# Substitutions in a minibinder against an Enterococcus PTS EIIA protein

The starting design is a 91-residue minibinder modelled against a PTS EIIA type-1 domain-containing protein from Enterococcus.

Target sequence: MFFKKKKKLDAFVTGKVVPLTEVKDEVFSTGMMGEGLAIYPAAGRIVSPVDGVIKAANLQMQHAIGLETQEGIELLIHVGLDTVSLANEGFELLVSEGQKVKAGELLLRFDRKVISSAGLDDVVMLIVTNPKDYQFDFQTGIEVVDGEEIGTWK

Starting design: MMEFKFRKRNYYAEAEAIPTLVILNGEERVEVKGRITVYEIEGDSLRKVQTEDVKFTLPKSVLAYEKLGADIVKIGLAKEVEKIAHKIEAR

Backbone model:
């Protein structure tokens, strides 16, 4: 068996990438939902971090999107902490369940002012809810523009 | 009925939950009633530490989808598991 090729994981939002352990919510920071990373956003645009299929997206719950890669890896993008309580105020979902997407494709717009005005943290998280047998290597402590590499998986 | 499993540090937890539509203050909401059993991991075995009933509410949109709604319910239950674990560690 020769070396496996690594697959790219792209930044889903422009901002500062931090380890998931730094998120101020122990449900995410202790890995209870899975491994991942977080970005403190500088912009209100979410793009796909991977090529894949939208597995979960609904106009009545727009703060979170579920994705599946060709390998069957399942990912959750979750905008903010406790933002389900906003009942979608400030969110504009642009994709539907079953939609094929490419890395860098716009999925969601959100208004950071709506989140901050509610007293909520606007950190955006990528959670690997089902890694299958793949291993992820995340690049944290950097500032990125959406679409730039933030990790790899193999 | 929804079932979830959680692992962190030296704890393992199982949660069961039933989300139902209710009316609160004149608005439709989802009430999640859950039962959480927490075990301490001791080598190759699990020791039951506590079983606790929990309840929280979510927007009605949680019932609109299976997968995404299930992940949101799981997040809510995970928060209840952390509360229980903190109580156990504080003893």

The binder's second helix supplies most of the interface. Its L68 and I72 sit near target M61, while K74, I75, A78 and V81 cover a hydrophobic patch formed by target V27, F28, M32 and M33. Binder K79 forms salt bridges with target D25 and D82, and the first strand runs past target T30 and M32.

All structures and binding outcomes here are computed predictions, not measurements. Each trial alters the template, meaning the best design so far. Residues belong to the binder unless marked as the target's.

## Trial 1: D71V

Binding under D71V is predicted to be preserved. In the second helix, D71 only grazes target M33 and L76, whereas valine rests against target L76. Contacts also shift along the first strand, with no net benefit, and the starting design remains the template.

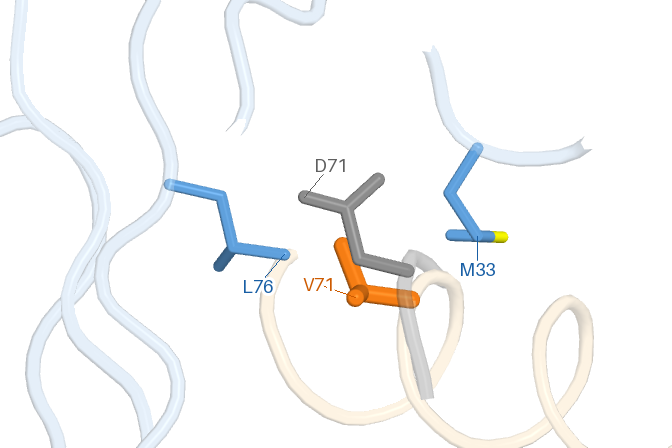
D71V, with the old side chain in gray, the new one in orange, and target M33 and L76 in blue. Dashes in these pictures mark polar contacts in a single prediction; the text goes by what most predictions agree on, which may be fewer bonds.

## Trial 2: A78G

A78G greatly weakens predicted binding. A78 lies against target V27 and M32, and the glycine variant has no reliable placement on the target. Losing the methyl group probably removes hydrophobic contact and loosens the second helix, so alanine stays.

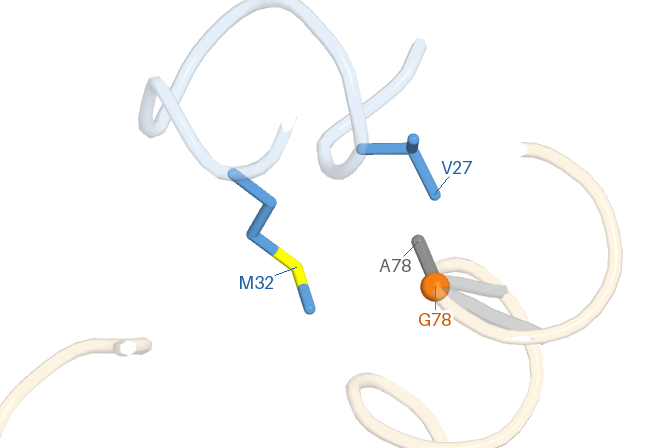
A78G laid onto the earlier design's pose, with target V27 and M32.

## Trial 3: Y65H

Per the model, Y65H probably boosts affinity. Y65, in the loop before the second helix, hydrogen-bonds to target N58 and touches target M61. Histidine still touches both, reaches target A56, and hydrogen-bonds to target E97 instead. The smaller polar ring may suit this acidic neighbor well enough to outweigh the loss of a hydrogen bond from S61 to the backbone of target Q60. Y65H enters the template.

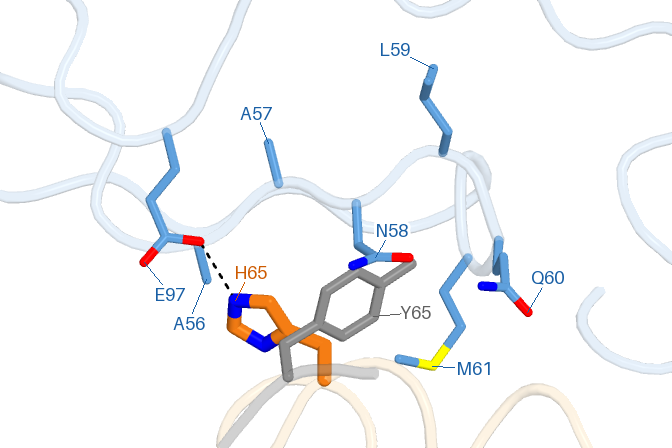
Y65H with target A56, A57, N58, L59, Q60, M61 and E97.

## Trial 4: K74H

Predicted binding is severely impaired under K74H. K74 extends from the second helix to lie against target M33, while the histidine variant yields no dependable bound structure. Lysine's long, flexible stem may offer a surface that a short, rigid ring cannot. The template keeps K74.

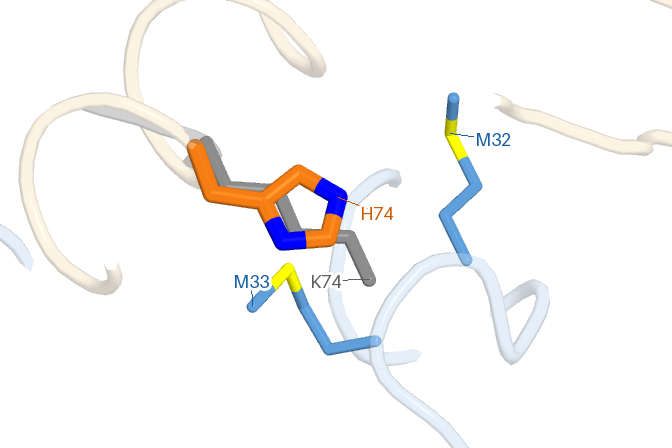
K74H with target M32 and M33.

## Trial 5: E82I

The modelled effect of E82I is to strengthen binding. E82, in the second helix, hydrogen-bonds to target T30 but holds its negative charge near target E26. Isoleucine gives up that bond and keeps contact with target E26 and M32. It plausibly relieves repulsion while matching the methionine better, and it is carried forward.

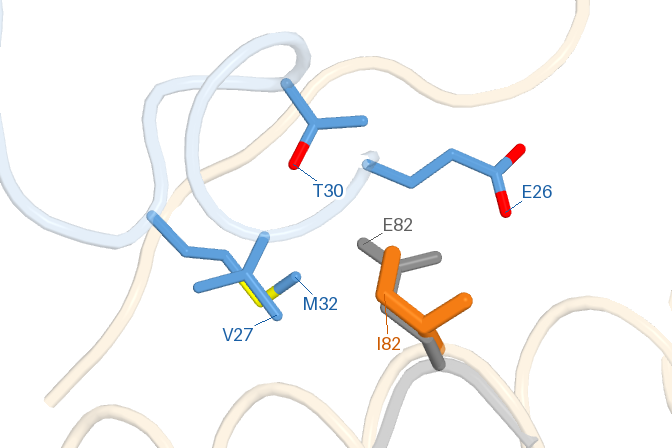
E82I with target E26, V27, T30 and M32.

## Trial 6: F4L

According to the model, F4L probably does not alter affinity. F4, on the first strand, touches target T30 and M32, and leucine retains only the methionine contact. The aromatic ring appears dispensable, and the template is unchanged.

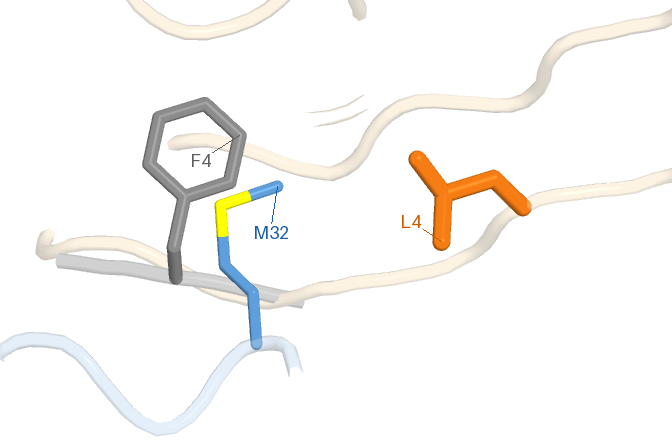
F4L with target M32, the old binder laid onto the new pose.

## Trial 7: I82V

Binding is expected to hold steady under I82V. Valine keeps isoleucine's contacts with target E26 and M32 and also meets target V27. Either branched nonpolar side chain seems adequate, and I82 stays.

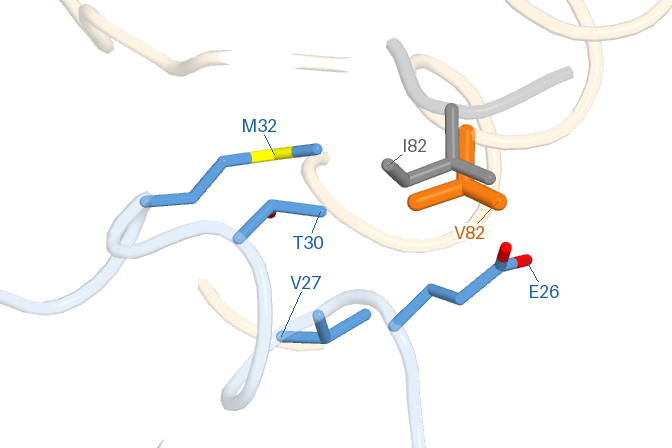
I82V with target E26, V27, T30 and M32.

## Trial 8: A78L

A78L leaves predicted binding about as it is. Leucine covers target V27 and M32, as alanine does, and extends to target M33. There seems to be room for a larger hydrophobic group but no reward for it, so the template retains A78.

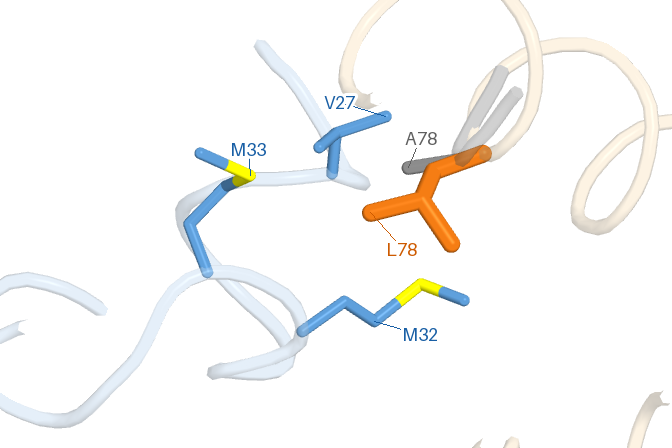
A78L with target V27, M32 and M33.

## Trial 9: K5L

The model suggests that K5L makes little difference to affinity. Both side chains at this first-strand position merely skim the surface around target T30. Nearby, R7 gains a backbone hydrogen bond to target T30 while M2 and F4 lose contacts, changes that may offset each other. K5L is not adopted.

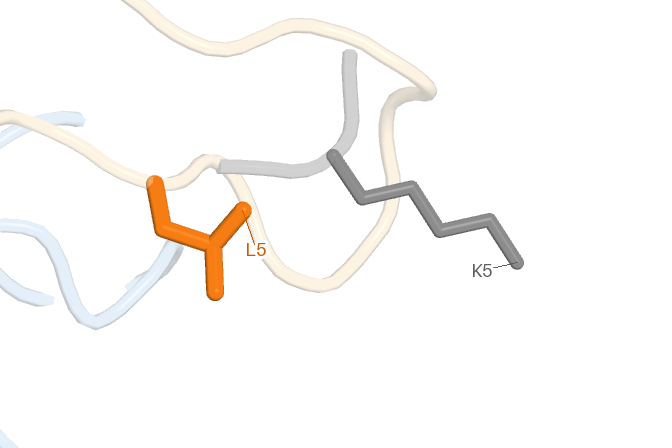
K5L, the old binder laid onto the new pose, with no target residue close enough to draw.

## Trial 10: K8Y

Computed binding is greatly improved under K8Y. In the current template, K8 on the first strand has no stable contact with the target. Tyrosine hydrogen-bonds to target E26 and lies against target E26, T30 and M32, a mixed surface that likely suits a ring tipped with a hydroxyl.

Neighboring R9 also gains a salt bridge to target E26, and F6 replaces M2 and F4 against target M32, so some of the benefit may come from the strand settling differently. K8Y joins Y65H+E82I in the template.

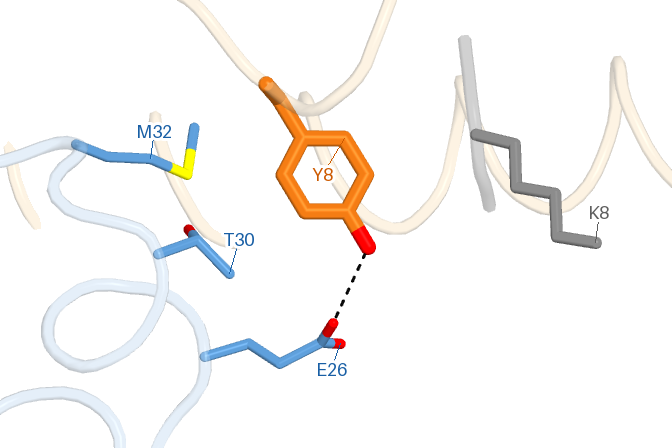
K8Y with target E26, T30 and M32, the old binder laid onto the new pose.

## Trial 11: A78D

A78D is predicted to weaken binding sharply. Aspartate touches target V27 and M32 just as alanine does, so the contacts alone do not explain the drop. The likely cost is burying a charge against nonpolar side chains, and aspartate, like glycine, is also a poor helix former. A78 is kept.

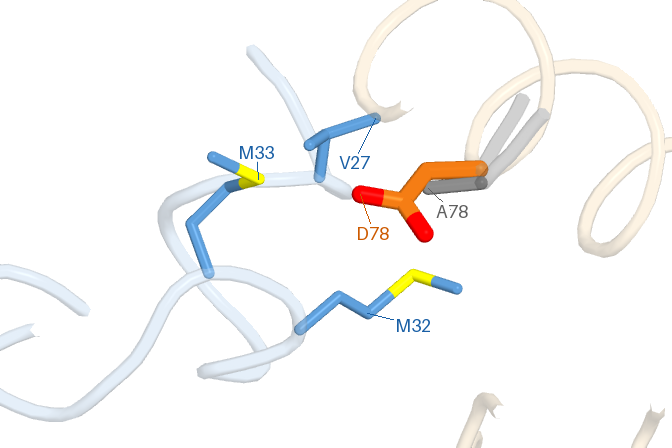
A78D with target V27, M32 and M33.

## Trial 12: I82N

Per the model, I82N probably lowers affinity. I82 now touches target E26, V27 and M32, but asparagine keeps only the glutamate contact. This suggests that being uncharged is not enough here, and that the nonpolar surface of isoleucine or valine matters too. The template keeps I82.

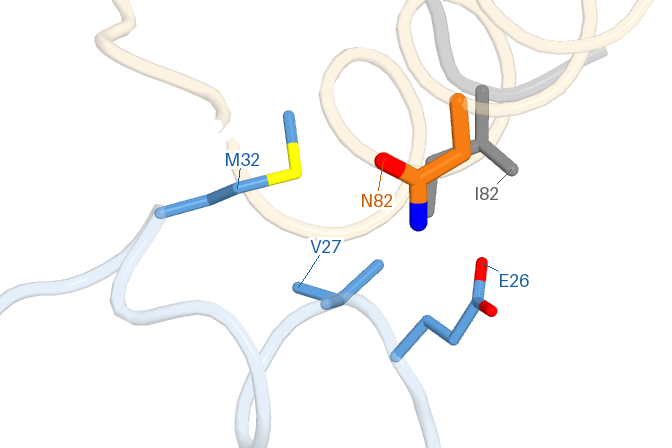
I82N with target E26, V27 and M32.

## Trial 13: G69K

Binding under G69K is predicted to suffer. Glycine and lysine both only brush target M61 from the second helix, and no change in contacts accounts for the result. A long, charged side chain may be awkward to accommodate here. G69 remains.

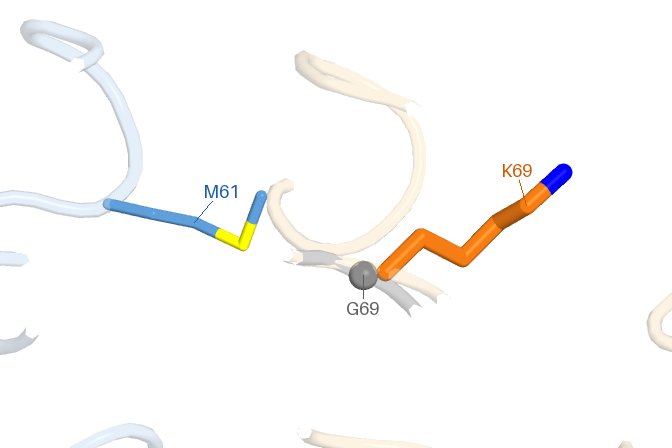
G69K with target M61.

## Trial 14: F6V

F6V leaves modelled binding essentially unchanged. Valine meets target M32 from the first strand just as phenylalanine does, so a smaller hydrophobic group appears sufficient. F6 stays in the template.

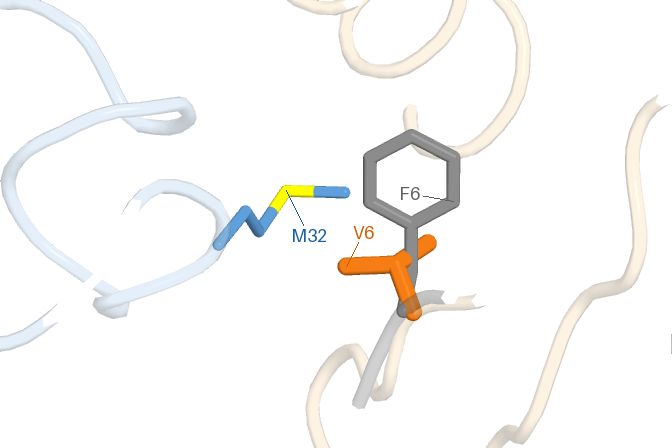
F6V with target M32.

## Trial 15: D71V

On the current template, the model indicates that D71V probably raises affinity. As in trial 1, valine replaces a marginal aspartate contact with packing against target L76, a plausible hydrophobic match. The same substitution is neutral in the starting design, so its value seems to depend on the K8Y+Y65H+E82I background, although the contacts do not show why. D71V is carried forward.

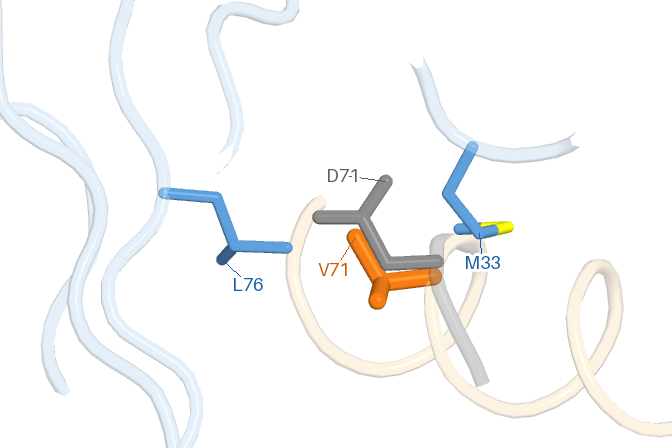
D71V with target M33 and L76.

## K8Y+Y65H+D71V+E82I

The best design of the series carries K8Y+Y65H+D71V+E82I. It ranks far above the starting design in predicted binding, and its interface is modelled with confidence.

Final sequence: MMEFKFRYRNYYAEAEAIPTLVILNGEERVEVKGRITVYEIEGDSLRKVQTEDVKFTLPKSVLAHEKLGAVIVKIGLAKEVIKIAHKIEAR

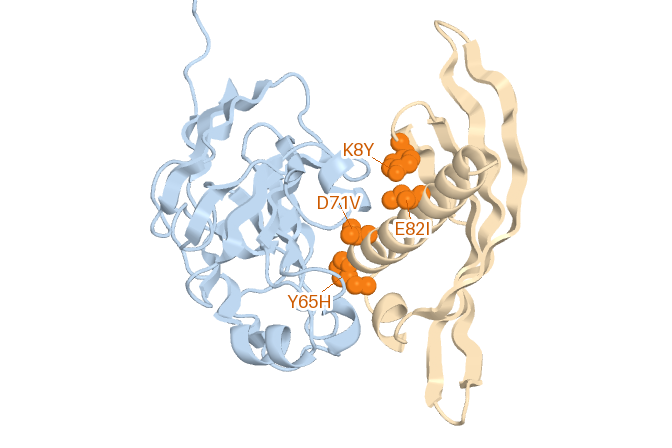
The final complex, with the target in pale blue, the binder in pale orange, and side chains that differ from the start as orange spheres.

## What this target wants from a binder

The predictions favor a largely nonpolar face on the second helix. I75, A78, V81 and I82 cover the patch around target V27 and M32, and L68, V71 and I72 extend that face toward target M61, L76 and V84. Position 78 accepts alanine or leucine, and position 82 isoleucine or valine. Lysine is preferred to histidine at 74, beside target M33. K79 keeps its salt bridge to target D82, though no trial tests it.

Around that face, the predictions favor rings that hydrogen-bond to acidic residues: Y8 to target E26 and H65 to target E97. Positions 4 and 6 tolerate smaller hydrophobic side chains, and position 5 takes lysine or leucine. The choices to avoid, by these predictions, are glycine or aspartate at 78 and histidine at 74 above all, followed by glutamate or asparagine at 82 and lysine at 69.